# Editing a nanobody against FlhD

A lone lysine supplies the only positively charged side chain in this site on FlhD, a flagellar transcriptional regulator from Burkholderia mallei. The rest of the site comprises a glutamate-rich helix, a hydrophobic patch and a short loop. All structures and shifts in binding described here came from computation, and none was checked by experiment.

Target sequence: MSATSEMLAEINEVNLSYLLLAQRLLREDKAMGMFRMGISEELADVLVNLTLAQTVKLAASNQMLCRFRFDDHALLSSLADKGRSSAVSHAHSAILMAGQPVESLR

Starting nanobody: ELQLVESGGGLVQAGGSLTVSCAASGFTLRYYLMHWSRQAPGKERELVATITARGLILYADTVKGRFTISRDNAKNTLYLQMNSLKPEDTAMYYCARESPGPGDTTYWGQGTQVTVSG

Predicted complex (target, then binder):
Amino acid sequence: MSATSEMLAEINEVNLSYLLLAQRLLREDKAMGMFRMGISEELADVLVNLTLAQTVKLAASNQMLCRFRFDDHALLSSLADKGRSSAVSHAHSAILMAGQPVESLR
Amino acid sequence: ELQLVESGGGLVQAGGSLTVSCAASGFTLRYYLMHWSRQAPGKERELVATITARGLILYADTVKGRFTISRDNAKNTLYLQMNSLKPEDTAMYYCARESPGPGDTTYWGQGTQVTVSG
Repeated sequence: MSATSEMLAEINEVNLSYLLLAQRLLREDKAMGMFRMGISEELADVLVNLTLAQTVKLAASNQMLCRFRFDDHALLSSLADKGRSSAVSHAHSAILMAGQPVESLR
Repeated sequence: ELQLVESGGGLVQAGGSLTVSCAASGFTLRYYLMHWSRQAPGKERELVATITARGLILYADTVKGRFTISRDNAKNTLYLQMNSLKPEDTAMYYCARESPGPGDTTYWGQGTQVTVSG
């Protein structure tokens, strides 16, 4: 086994933690859990009904199950290049709190 | 050559304790997500305890507080310590390794029988 197996083990750890958090949020308050996770009701229903064995099996993927919620490279680059901007931080927070979906996907 | 060999099963009275072991060969178990699962006659296989490479531990609600999963990396061995055993814990106990990748990547041992009487 290679050093790649160690990296895949780390991906599994994050995936499992992600799934457990999602299940906990959705069981406590489905609408708020969907909002915080950025997921559809269809996906939320699947995740909340997974058994422990199914959750563990899904977490053992070779890919991250979670992904970046935003695909706006210009916004993220602006934060990195300028160091900080209070205006950008407030806009980012307002977008997340409003729950606006990502519209342009290919 | 990958092998998982369970041992330590047996007959124990209700309220008693038992520890089962799983010796791994052909791989270093501390780098993998490992679990114990059990199957009682006529029932589906149930995952009861899991430990991740970085040491995150999870238990099924049916065994939480009574069972303890652990590993000894020097011996490449996984353990399940079972306390306060009940007749419903009677099952074949299997050690398993999950591996990331396409296809069926779960590797199972042969199992060790645990029978709880009384």

Residues are numbered sequentially along each chain, not by an antibody scheme. At the start, binder Leu33, Leu47, Thr50, Leu56 and Leu58 covered the hydrophobic patch around target Leu16 and Val56. CDR2 met target Glu13, while Glu98 and Thr106 in CDR3 held the target's lysine, Lys57. Each mutant was made from, and compared with, the best design so far, called the baseline.

## P100V and D104A

With P100V and D104A, the nanobody likely ranked below the baseline as a binder. In CDR3, Pro100 had rested against target Leu8 and Asn62, while Asp104 only grazed target Lys57. The mutant could not be placed reliably on FlhD, so its contacts offered no explanation, and neither edit could be blamed alone. Both were dropped.

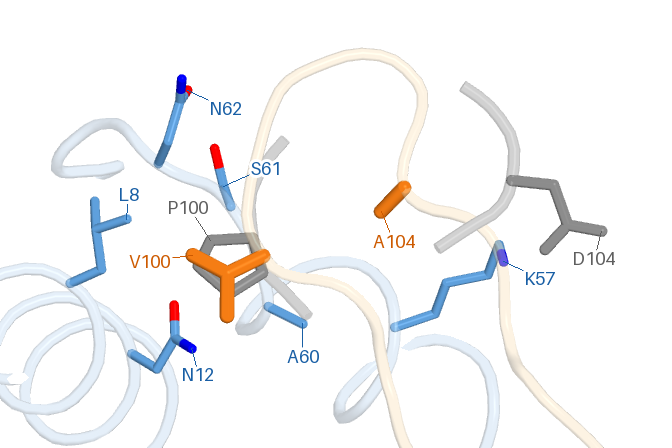
P100V and D104A near target Leu8, Lys57 and Asn62, with old side chains in gray, new ones in orange and target residues in blue. In every panel, a dashed line is a polar contact in that particular model; the text goes by what most predictions agree on, which may be fewer bonds.

## Y31E

For the Y31E mutant, predicted binding was about unchanged. This CDR1 position traded contact with target Glu6 for contact with target Met1. Around target Glu13, binder Arg54 gained a salt bridge while binder Thr52 lost its hydrogen bond and packing. These shifts may have cancelled out, and Tyr31 stayed.

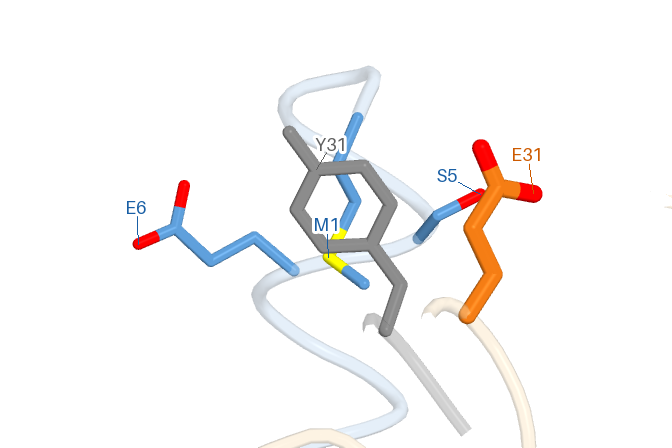
Y31E beside target Met1, Ser5 and Glu6.

## P100Y

P100Y seemed to diminish the computed affinity. It replaced the compact CDR3 proline lying against target Leu8 and Asn62 with a large aromatic residue, and no dependable binding arrangement emerged. The ring may have fitted poorly there, though no new contacts were available to check this. The edit was discarded.

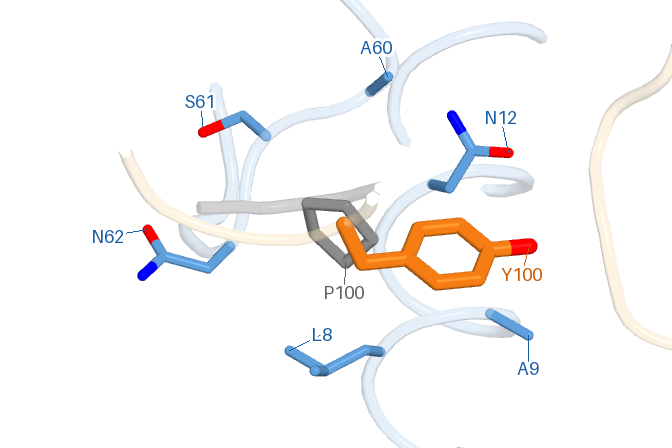
P100Y with target Leu8, Asn12 and Ala60 to Asn62.

## Y32V and T106Y

Y32V and T106Y were tried together, and modelled binding dropped. Tyr32 in CDR1 had only brushed target Ser5, whereas Thr106 in CDR3 had hydrogen-bonded to target Lys57. Losing that bond was a plausible cause, but the mutant's position on FlhD was uncertain and the edits were never separated. Neither was kept.

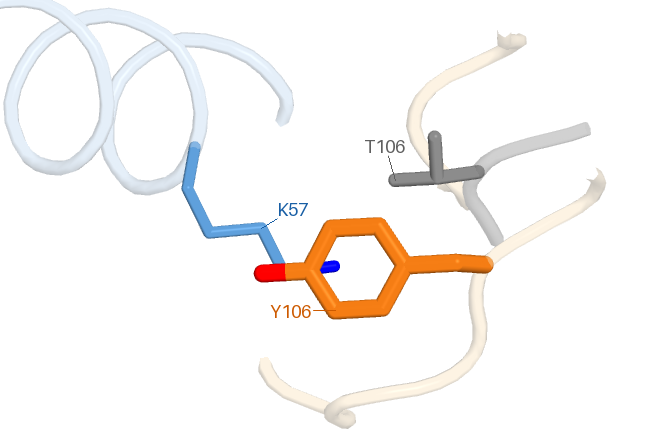
T106Y next to target Lys57.

## R54K

Introducing R54K was predicted to improve binding slightly. The CDR2 arginine had leaned on target Glu13. Lysine preserved that contact, added a backbone hydrogen bond to the same residue and formed a salt bridge with target Glu10. Since both side chains are positive, the gain probably came from how lysine fitted the acidic helix. This mutant became the baseline.

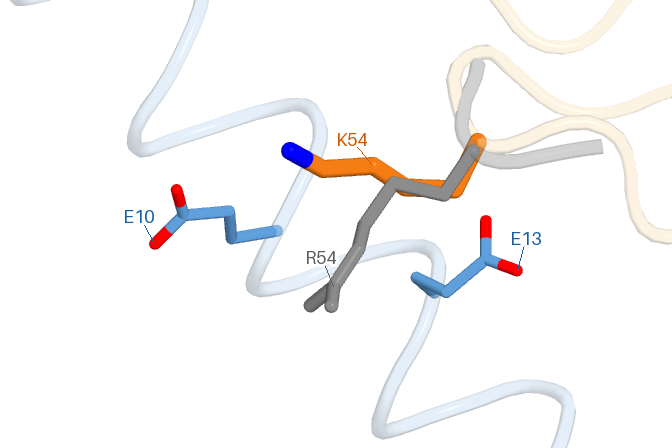
R54K with target Glu10 and Glu13.

## K54G

With K54G in place, the target was engaged less well than by the baseline, according to the prediction. Glycine retained the backbone hydrogen bond to target Glu13 but gave up the packing there and the salt bridge to target Glu10. Binder Thr52 also stopped packing against Glu13. The backbone bond alone was apparently insufficient, so Lys54 remained.

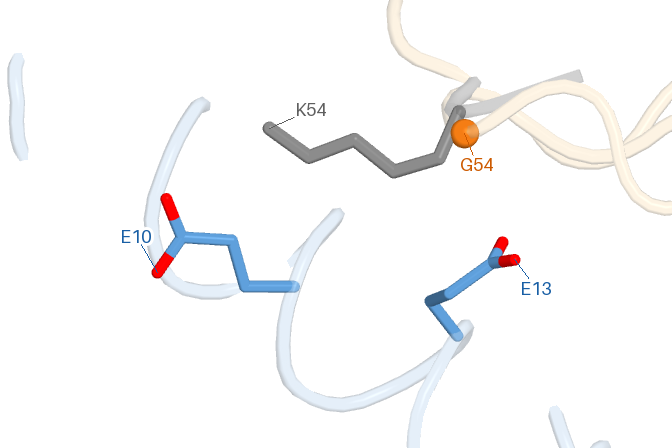
K54G alongside target Glu10 and Glu13.

## G103D

With G103D, the nanobody was expected to bind on a par with the baseline. Neither glycine nor aspartate at this CDR3 position made lasting contact with FlhD, which may explain why the charge was tolerated. Shifts elsewhere, including a hydrogen bond from binder Tyr31 to target Glu6, brought no net benefit. The edit was left behind.

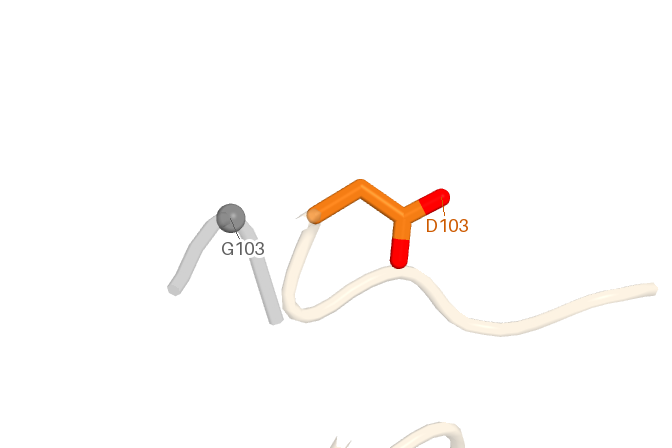
G103D, with the old binder overlaid on the new pose and no target residue near enough to draw.

## L33F

For the L33F mutant, computed binding persisted at about the same level. In this baseline, Leu33 of CDR1 only skimmed target Leu16 and Val56. Phenylalanine pressed against both and reached target Asn12, Glu13, Ala59 and Ala60 as well.

However, binder Leu47 lost target Val56, and the salt bridge to target Lys57 passed from binder Glu98 to Asp104. The ring seemed to gain its contacts at the expense of other residues, and it was not adopted.

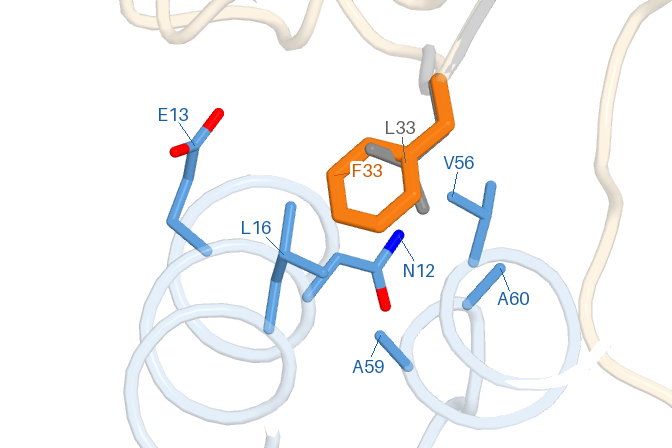
L33F among target Asn12, Glu13, Leu16, Val56, Ala59 and Ala60.

## D104Y

D104Y appeared to reduce predicted affinity. Where the CDR3 aspartate had hardly reached target Lys57, tyrosine made a backbone hydrogen bond to it, lay against target Lys57, Leu58, Ala60 and Ser61, and hydrogen-bonded to that serine.

Meanwhile, target Glu13 lost its packing with binder Thr52 and its backbone hydrogen bond with binder Lys54. A looser CDR2 grip, or the removal of negative charge near the target's lysine, may have outweighed the additions. Asp104 was retained.

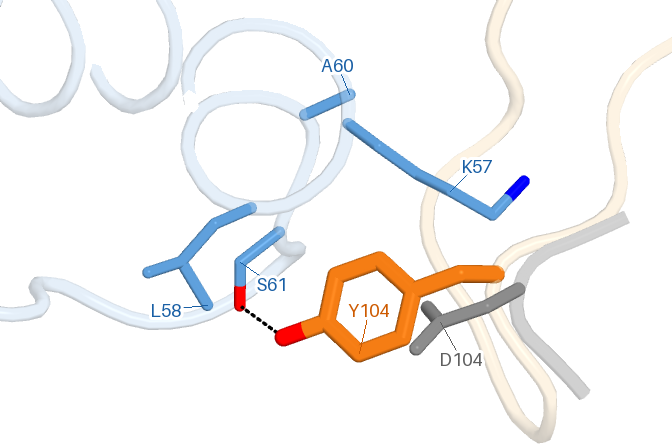
D104Y against target Lys57, Leu58, Ala60 and Ser61.

## L56Y and D104V

When L56Y and D104V were tried, binding fell in the model. Tyr56 in CDR2 kept the leucine's contact with target Leu16 and added target Leu20. Val104 settled against target Lys57, Ala60 and Ser61, a closer approach than aspartate had made.

Yet binder Leu58 lost target Leu52, and binder Glu98 lost its salt bridge to target Lys57. Those losses could explain the result, though they could not be assigned to either edit. The baseline stood.

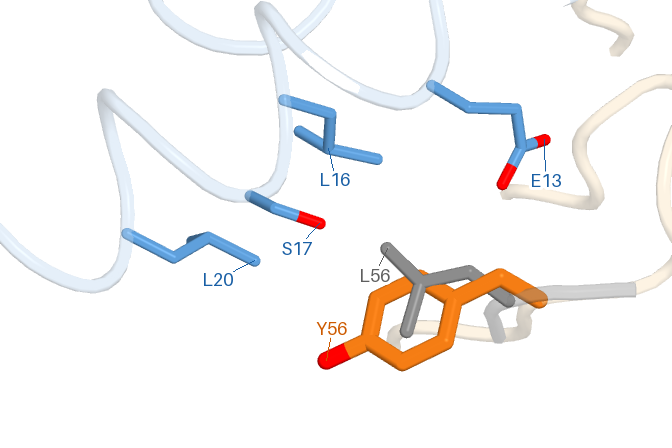
L56Y near target Glu13, Leu16, Ser17 and Leu20.

## K54N and E98Y

Introducing K54N and E98Y was predicted to weaken binding greatly. Lys54 in CDR2 had paired with target Glu10, and Glu98 in CDR3 with target Lys57. Both replacements were neutral, and no trustworthy complex resulted. Removing complementary charges from both loops was a likely cause, with each edit's share unknown. The pair was rejected.

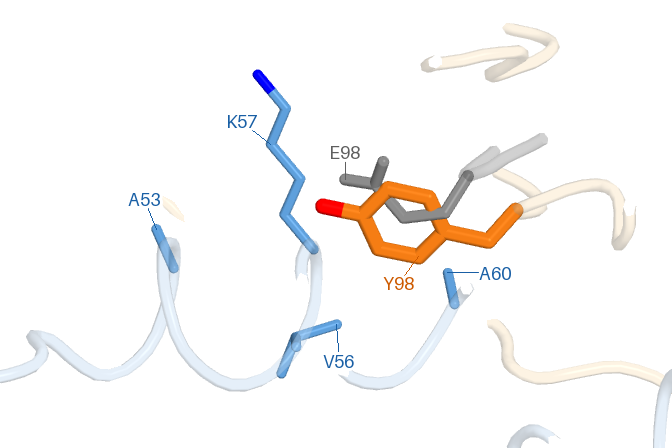
E98Y with target Ala53, Val56, Lys57 and Ala60.

## P102L

With P102L in place, the modelled target was engaged about as well as by the baseline. The CDR3 proline had no consistent partner, whereas leucine touched target Ser61. Binder Pro100 lost that same serine, and binder Thr50 and Glu98 lost packing on target Val56 and Ala60, respectively. This looked like an even exchange, and Pro102 stayed.

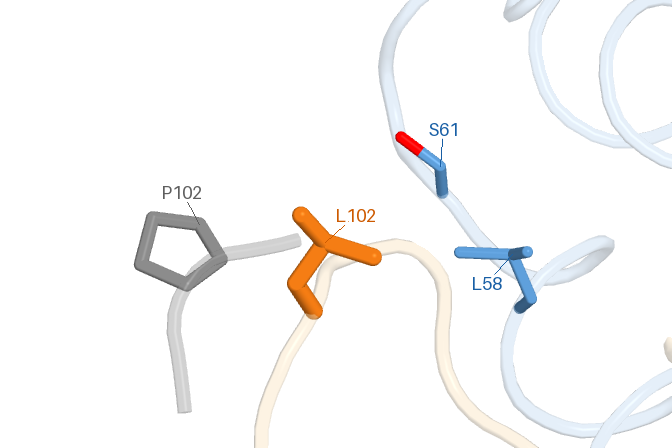
P102L near target Leu58 and Ser61, with the old binder overlaid on the new pose.

## P100L and G101D

With P100L and G101D, the nanobody ranked above the baseline in predicted binding. Binder Pro100 had contacted target Leu8, Ser61 and Asn62. Leu100 instead lay against target Lys57, Leu58 and Ser61, and its backbone hydrogen-bonded to that of target Ala60. Binder Gly101 had scarcely met the target loop, but Asp101 hydrogen-bonded to both the backbone and side chain of target Asn62. Binder Ser99 also gained a backbone hydrogen bond to target Lys57.

Unlike proline, leucine has a backbone NH, and aspartate offers acceptors that glycine lacks, so together they may have reseated CDR3. Removing proline was evidently not enough, given the earlier valine and tyrosine mutants. Neither edit was tested alone, and both entered the baseline.

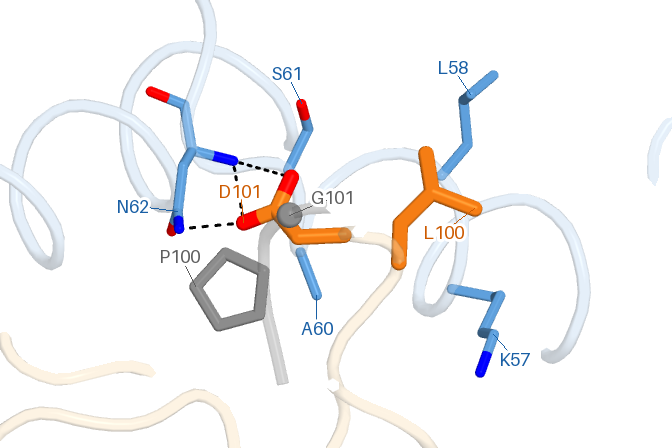
P100L and G101D by target Lys57, Leu58 and Ala60 to Asn62, with the old binder overlaid on the new pose.

## Y31L

For the Y31L mutant, computed binding probably improved slightly. The CDR1 tyrosine had rested on target Ser5 and Glu6, while leucine contacted target Met1 and Glu6. Binder Lys54 lost its packing against target Glu10. Glutamate at position 31 had also reached Met1, without benefit, so a nonpolar side chain may better suit a methionine beside an acidic surface. The edit was kept.

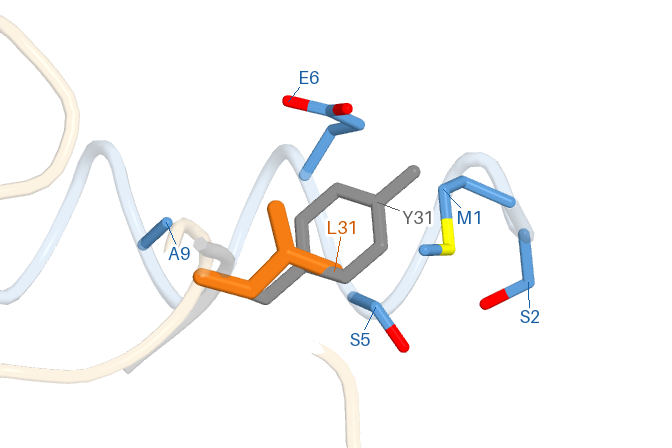
Y31L with target Met1, Ser2, Ser5, Glu6 and Ala9.

## The design with Y31L, R54K, P100L and G101D

The best design overall carried these four edits and was predicted to bind far better than the starting nanobody, although its modelled interface was only moderately certain.

Final nanobody: ELQLVESGGGLVQAGGSLTVSCAASGFTLRLYLMHWSRQAPGKERELVATITAKGLILYADTVKGRFTISRDNAKNTLYLQMNSLKPEDTAMYYCARESLDPGDTTYWGQGTQVTVSG

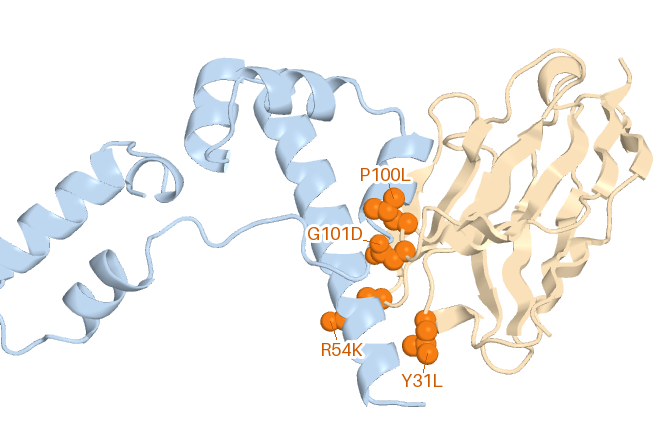
The final complex, with FlhD in pale blue, the nanobody in pale orange and side chains that differ from the start as orange spheres.

## What FlhD wanted from a binder

The predictions favored an aliphatic core, with binder Leu47, Leu56 and Leu58 covering target Leu16, Leu20, Leu52, Ala53 and Val56, assisted by binder Thr50 and Leu33. Along the acidic helix, they favored polar and positive partners: binder Thr52 and Lys54 at target Glu13, and binder Arg30 at target Glu6. The earlier salt bridge from Lys54 to target Glu10 was not evident in the final complex. Leucine at binder position 31 was mildly preferred near the target's N-terminus.

In CDR3, the favored arrangement surrounded target Lys57 with acidic Glu98 and Asp104, plus hydrogen bonds from Ser99 and Thr106. The binder's Leu100 and Asp101 together gripped the adjoining target loop.

The predictions argued against stripping the side chain from binder position 54, and every mutant that replaced binder Glu98 or Asp104 fared worse, though only D104Y was tested alone. New aromatic residues never brought a predicted gain, and where their contacts could be seen, the extra packing came with losses elsewhere in the interface.